The target is the protein GrpE from Micromonosporaceae.

Target sequence: MTDKPRATDPEETPGSVRGDSATPTGSTGDEAESATGLVEEAEVVVDEVSSTVDETASDGAPVVDAPAPPADGAPTAPLGAELEALRAELEERTRDLQRVSAEYANYRKRVERDRALVGEQATGAVLTALLPILDDLDRAREHGDLVGPFGTVAEQLTTALGKFGLTVFGEQGDPFDPTRHEAVAHQTSAEVSEPTCVQVMRRGYQLGERLLRPAMVAVADPE

Starting nanobody, numbered sequentially along the chain: QVQLQESGGGLVQAGGSLRLSCAASGSIFIILAMGWYRQAPGKEREFVAAIFLNGGTQYADSVKGRFTISRDNAKNTVYLQMNSLKPEDTAVYYCAVLALGERLGVYWGQGTQVTVSS

Here is the predicted structure of the unmutated complex.
């Protein structure tokens, strides 16, 4: 695995697969490098080949039979049929090339997307393992123990983790959002006009757009 | 469980010096910061000095240039060298550490009295 590295085909499946639009937007460039096709003059030569002057090299119709008439105009019939067969074959090879190129482009896009996803999952696994330590800091803060320089250390840790895209949520007073909060208790209140987080048992964390852990909250429902 | 043992306090005349020590023991995975706080009679506990895992230090303005904090990582011990002591430095000095033992938390010593006579 070198540069772009897995740019070389994985041997397994130049497969045409459902390159589904996975939600994660692979953060790498997306354009397939079918640029490969650009580099050779061979394609120019292909166009020159259609000039057809060489088709006579091997006629495929030996006239064996006596009184077999000479193929007068035969040049047109057998050569015309041979030219048409060559043209058809050329067209088929061209369509095959175009199809393979498109399949390769789609394959490369999928590989790049999958590689980015694996990187995000690895970062997420490490950050998920750190969440209990962040919970310890929250508890120390609640006890008033993060005074002076100890608070500075806690802020430095939070800042460093934020550089990897870690964000925190689940504050008292937040509107309840079932995609980000897990309600572990419910109560009713005339003081709220929508379901609201009134107590935070454990804060939630997100890596970019990916939820690592919902916040655990007590919710006050209106009414 | 993290335990702190302080030593080195006592009575000294103004202009003198003392060296405080605080040894941390118990089940300790890592100590992120160690420091000293002090509380004079009738006053709130205030920060004095801290030393971080990376060796960085921080001092309260009132002791800067007179006090030096250091640590011995092999012994999990923090030291406070106090020079040019003033009567205003009279207080109970508390060792504190931010450490991960069974859990991450701040652990406090019992305190050691420092008295500076004029």
């Amino acid at each position: 695995m070198t540069d772009k590295p897995r740019a070389t085909d994985p041997e397994e499946t130049p497969g045409s697969v459902r390159g589904d639009s996975a939600t994660p937007t692979g953060s790498t460039g997306d354009e397939a490098e079918s640029a490969t096709g650009l580099v050779e003059e061979a394609e120019v030569v292909v166009d020159e080949v259609s000039s057809t002057v060489d088709e006579t090299a091997s006629d495929g119709a030996p006239v064996v039979d006596a009184p077999a008439p000479p193929a007068d105009g035969a040049p047109t019939a057998p050569l015309g049929a041979e030219l048409e067969a060559l043209r058809a074959e050329l067209e088929e090879r061209t369509r095959d090339l175009q199809r393979v190129s498109a399949e390769y482009a789609n394959y490369r896009k999928r590989v790049e997307r999958d590689r980015a996803l694996v990187g995000e999952q690895a970062t997420g696994a490490v950050l998920t393992a750190l969440l209990p330590i962040l919970d310890d800091l929250d508890r120390a803060r609640e006890h008033g123990d993060l005074v002076g320089p100890f608070g500075t250390v806690a802020e430095q840790l939070t800042t460093a983790l934020g550089k990897f895209g870690l964000t925190v949520f689940g504050e008292q007073g937040d509107p309840f959002d079932p995609t980000r909060h897990e309600a572990v208790a419910h109560q009713t209140s005339a003081e709220v006009s929508e379901p609201t987080c009134v107590q935070v048992m454990r804060r939630g964390y997100q890596l970019g757009e990916r939820l690592l852990r919902p916040a655990m909250v007590a919710v006050a429902d209106p009414e | 469980q993290v335990q702190l043992q302080e030593s080195g306090g006592g009575l000294v005349q103004a202009g003198g010096s003392l060296r405080l020590s605080c040894a941390a023991s118990g089940s300790i995975f890592i100590i992120l910061a160690m420091g000293w706080y002090r509380q004079a009679p009738g006053k709130e506990r205030e920060f004095v000095a801290a030393i971080f895992l990376n060796g960085g230090t921080q001092y309260a303005d009132s002791v800067k240039g007179r006090f030096t904090i250091s640590r011995d990582n092999a012994k999990n011990t923090v030291y406070l060298q106090m020079n040019s002591l003033k009567p205003e430095d009279t207080a109970v000095y508390y060792c504190a550490v931010l450490a991960l033992g069974e859990r991450l938390g701040v652990y406090w010593g019992q305190g050691t009295q420092v008295t500076v006579s004029s």

All structures and outcomes here are computed, so statements about binding describe predicted interface quality and rest on no experiment.

The first step makes two changes to the nanobody, A33Y in CDR1 and L98F in CDR3, and is expected to reduce affinity. In the starting design, our first parent, both positions lie against the target's F150, and L98 also reaches target V153. The variant cannot be placed reliably, so its contacts are unknown. Two new rings converging on the same phenylalanine may be more than the space allows, and the parent stays.

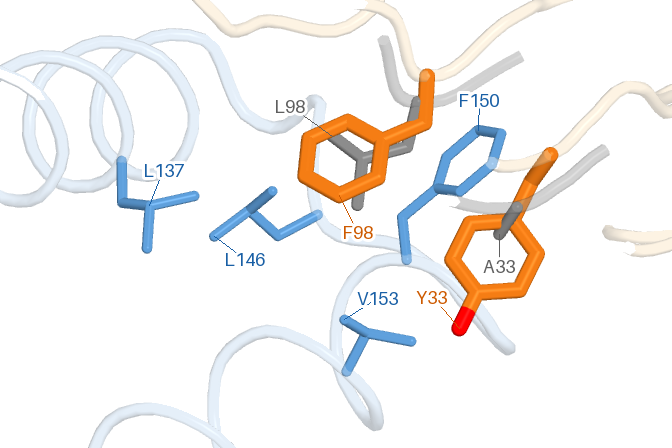
Binder changes L98F and A33Y beside target L137, L146, F150 and V153, with old side chains gray, new ones orange and target residues blue. Only one of the repeated predictions is pictured each time, with dashes for its possible hydrogen bonds; a bond that most other predictions lack is treated as absent in the text.

Next come M34V in CDR1 and L104F in CDR3, which together are predicted to enhance affinity. Residue 34 only grazes target F150, before and after. F104 keeps the leucine's contacts with target I133, D136 and L137, including the backbone hydrogen bond to D136. A ring may cover this largely hydrophobic stretch of helix more fully, but the unchanged contacts do not tell us which change matters. Both go into the new parent.

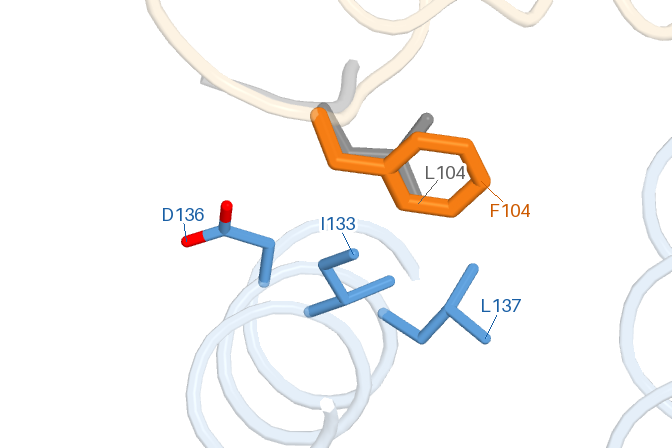
Binder change L104F with target I133, D136 and L137.

Combining G35P in CDR1 with A50F in CDR2 is expected to reduce affinity sharply. The parent's G35 just brushes target F150, while its A50 rests on target P149. No dependable binding mode emerges for the variant. Proline could distort the strand at 35, and phenylalanine could crowd a place where a methyl group already reaches the target. Neither is kept.

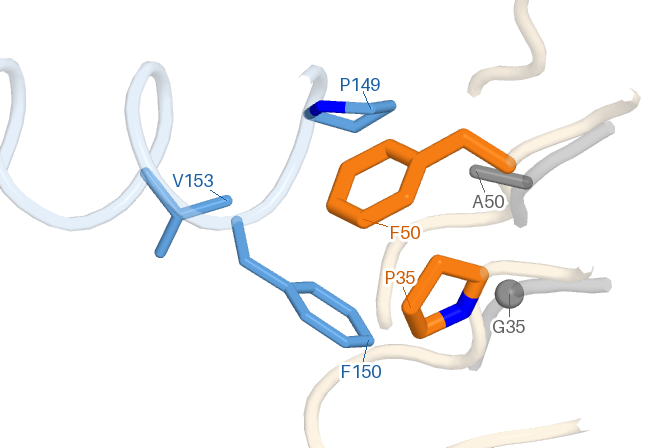
Binder changes A50F and G35P, overlaid on the parent's pose, near target P149, F150 and V153.

With R103E and V106H, both in CDR3, predicted affinity falls steeply. The binder's R103 lies near target R139, so reversing its charge looks attractive on paper. Its V106, however, sits against target D145 and F150, where a larger, more polar histidine may fit poorly. The modelled complex is too uncertain to show whether a salt bridge forms, and the parent stands.

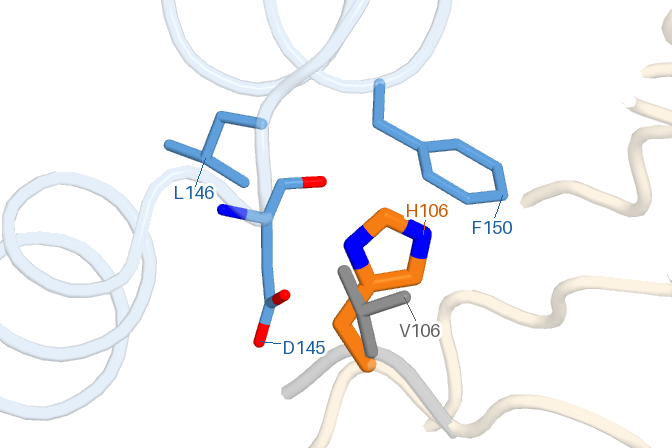
Binder change V106H, overlaid on the parent's pose, with target D145, L146 and F150.

The step pairing A33V with F104V is expected to reduce affinity greatly. It adds bulk where the binder's A33 meets target F150 and removes bulk where its F104 covers target I133, D136 and L137. With no trustworthy pose to inspect, I can only suggest that valine is too wide for the first site, too short for the second, or both. The pair is dropped.

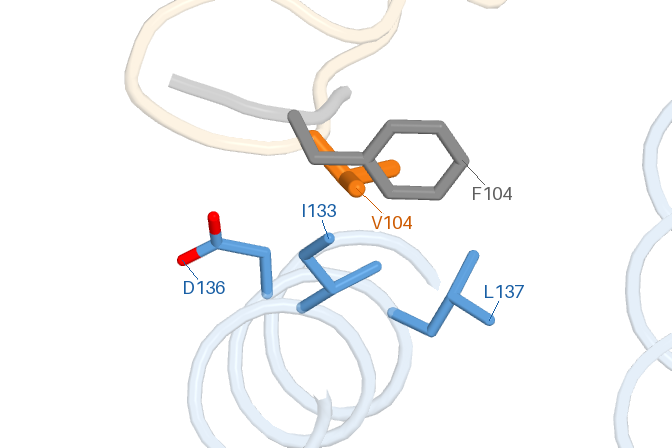
Binder change F104V, overlaid on the parent's pose, beside target I133, D136 and L137.

In CDR2, F52V and Q58A bring a large predicted loss of affinity. The parent's F52 spans target P149 and V153, whereas its Q58 makes only glancing contact with that proline. Shortening both side chains may take away too much surface at this edge, although the variant has no well-defined placement to confirm it. The parent is retained.

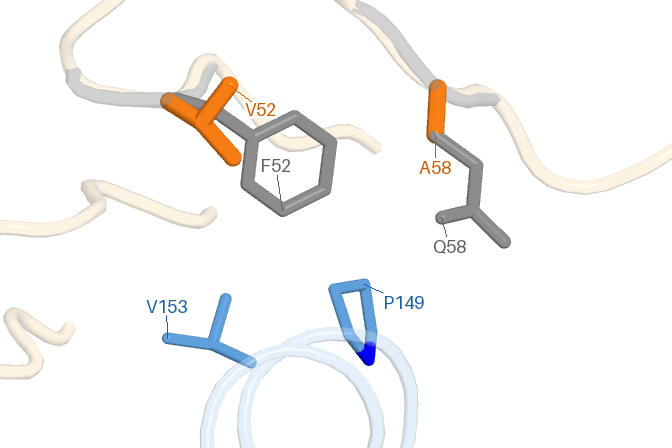
Binder changes F52V and Q58A, overlaid on the parent's pose, with target P149 and V153.

Q58E together with F104L leaves expected affinity about where it was. Glutamate at 58 skims target P149 as glutamine does, and the restored leucine keeps the contacts with target I133, D136 and L137, along with the backbone hydrogen bond. Position 104 thus seems to accept either leucine or phenylalanine, which cautions against crediting the earlier gain to the ring alone. The parent keeps Q58 and F104.

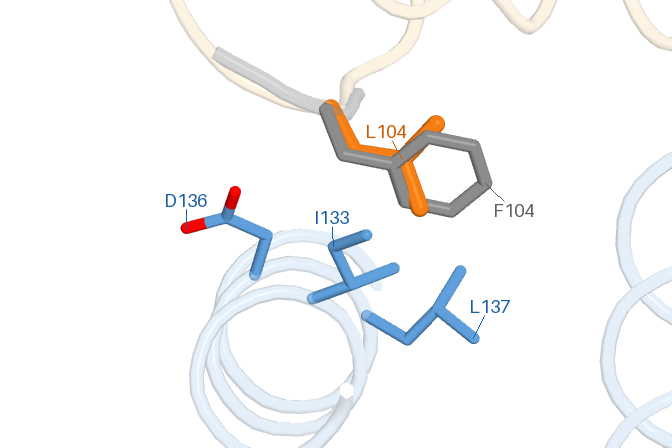
Binder change F104L against target I133, D136 and L137.

F52E in CDR2 and L100W in CDR3 are predicted to reduce affinity substantially. The first replaces the ring lying on target P149 and V153 with a carboxylate, which is costly to bury against nonpolar side chains. The second puts a bulky indole where leucine hardly reaches target I133. Either could explain why the variant finds no convincing pose, and both are discarded.

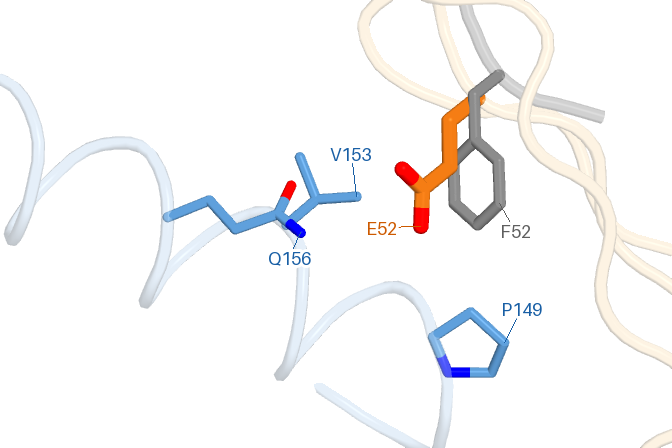
Binder change F52E near target P149, V153 and Q156.

A marked reduction in affinity is expected from A96M with F104V, both in CDR3. The parent's small A96 already touches target F150, so methionine may have nowhere to go. Valine at 104 again shortens the side chain facing target I133, D136 and L137. The new contacts cannot be read with confidence, and although F104V now appears in two large losses, neither isolates it. The parent is unchanged.

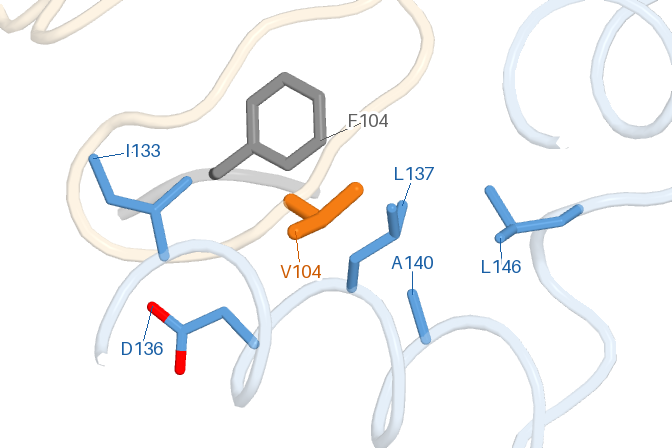
Binder change F104V with target I133, D136, L137, A140 and L146.

The CDR3 changes L98I and V106I are expected to reduce affinity severely. In the parent both residues flank target F150, with 98 also meeting target V153 and 106 meeting target D145. The variant remains hydrophobic yet has no reliable pose, which suggests that shape matters here. Moving a branch toward the backbone at 98, or adding a carbon at 106, may spoil a close fit. Neither goes forward.

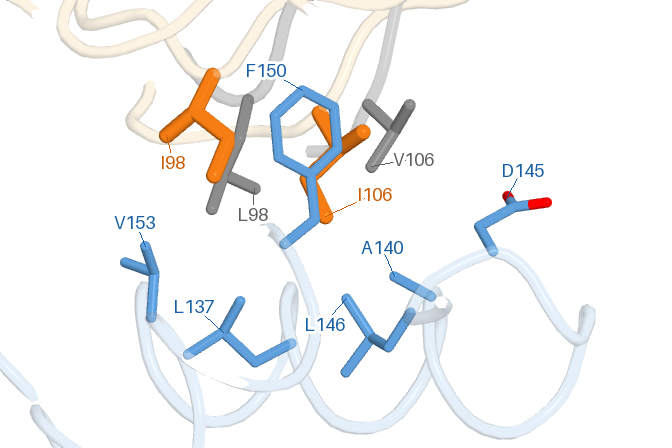
Binder changes V106I and L98I among target L137, A140, D145, L146, F150 and V153.

When G35N is combined with L100V, computed affinity drops a long way. The original residues make only marginal contact, with target F150 and I133 respectively, and the variant's placement is uncertain, so the contacts explain little. Since proline at 35 also accompanies a large loss, glycine may be valuable for the room it leaves beside the target's ring. The parent stays.

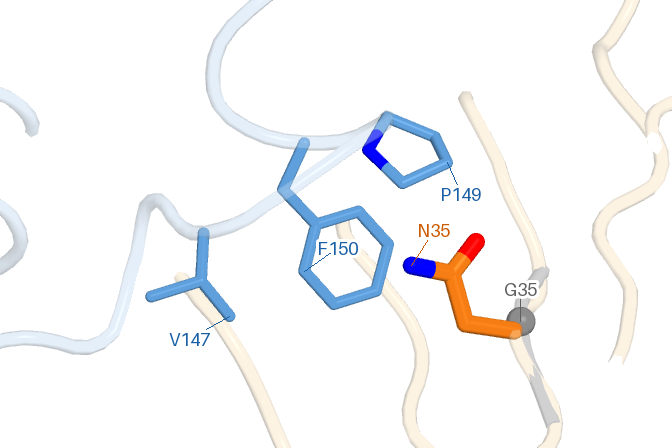
Binder change G35N beside target V147, P149 and F150.

V34L in CDR1 and L98F in CDR3 are expected to enhance affinity. Residue 34 still only brushes target F150. F98 keeps the leucine's contacts with target F150 and V153 and adds L137, L146 and A154, so it touches both helical segments and the loop between them. Elsewhere, the binder's Q58 settles against target P149 and its F104 reaches target L157.

The ring plausibly fills a hydrophobic recess that leucine leaves partly empty, though L34 may contribute. L98F also features in the first step, which makes A33Y the likelier cause of that loss, bearing in mind that the parents differ. This variant becomes the parent.

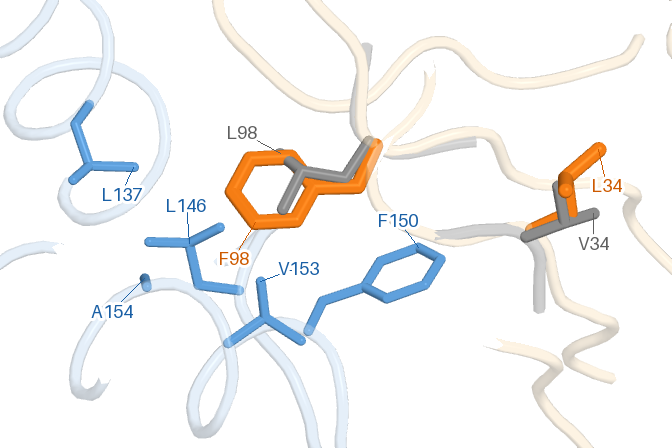
Binder changes L98F and V34L with target L137, L146, F150, V153 and A154.

Making F29R in CDR1 and F52I in CDR2 is predicted to enhance affinity further. Residue 29 has no consistent contact with the target in either form, and I52 holds on to target V153 while giving up P149. These contacts do not account for the gain. They do suggest that position 52 can do without a ring, so the earlier loss with valine may reflect its shorter reach or the accompanying Q58A. Both changes are carried forward.

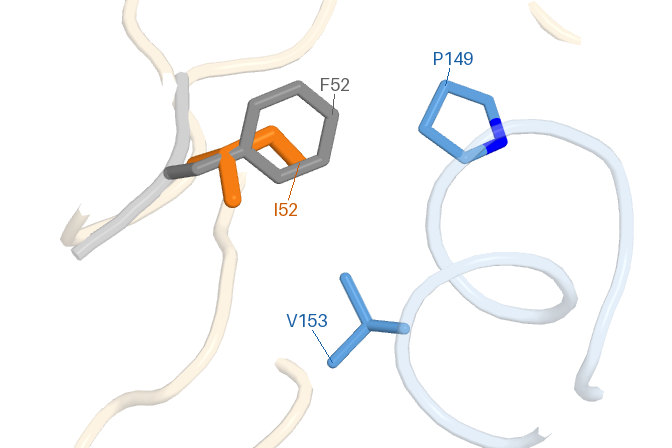
Binder change F52I next to target P149 and V153.

I52W in CDR2 with A96S in CDR3 is expected to reduce affinity. Tryptophan touches more of the target than isoleucine does, adding P149 and F150 to V153, but serine at 96 keeps only a trace of alanine's contact with target F150. The binder also loses the contacts of L32 with target V153, A50 with target P149, and F98 with target L146. The indole may gain its own contacts by pushing its neighbours away, and a hydroxyl may suit the nonpolar site at 96 poorly. The parent is kept.

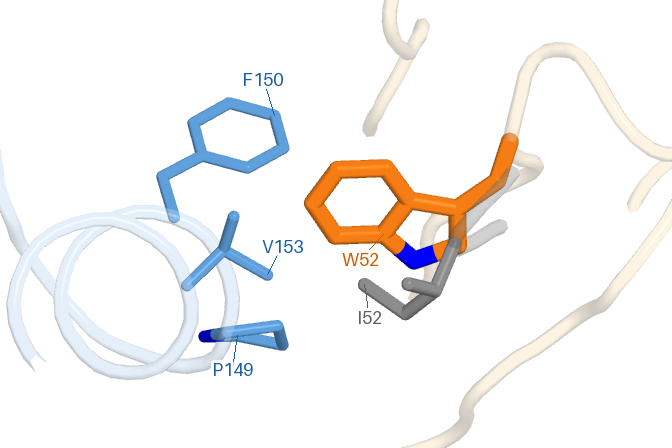
Binder change I52W with target P149, F150 and V153.

The best design therefore carries F29R, M34L, F52I, L98F and L104F relative to the start. Together they are expected to enhance affinity greatly, although the modelled interface is only moderately confident.

Final sequence: QVQLQESGGGLVQAGGSLRLSCAASGSIRIILALGWYRQAPGKEREFVAAIILNGGTQYADSVKGRFTISRDNAKNTVYLQMNSLKPEDTAVYYCAVFALGERFGVYWGQGTQVTVSS

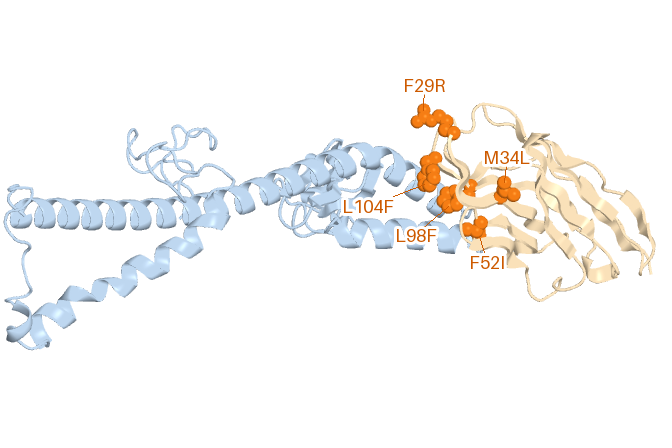
The whole final complex, with the target pale blue, the binder pale orange and the side chains that differ from the start as orange spheres.

For this target, the predictions favor a closely fitted hydrophobic surface around GrpE's F150. On the binder, that means small residues at A33, G35 and A96, valine at 106, and a phenylalanine at 98 that extends to target L137, L146 and A154. Position 104 suits phenylalanine or leucine, lying along target I133 and L137 with a backbone hydrogen bond to D136. The binder's L32 and I52 cover target V153, while its F47, A50 and Q58 surround target P149. Two framework residues, never varied here, add hydrogen bonds: Y37 to the backbone of target V147, and W108 to target D145.

The predictions disfavor designs with extra bulk at binder positions 33, 35, 50 or 96, valine at 104, isoleucine at 98, histidine or isoleucine at 106, or valine, glutamate or tryptophan at 52. Because every change comes with a partner, each of these is an inference. The broader pattern is to keep side chains small where the target already sits close, and to add hydrophobic bulk only where it reaches new surface without costing its neighbours their contacts.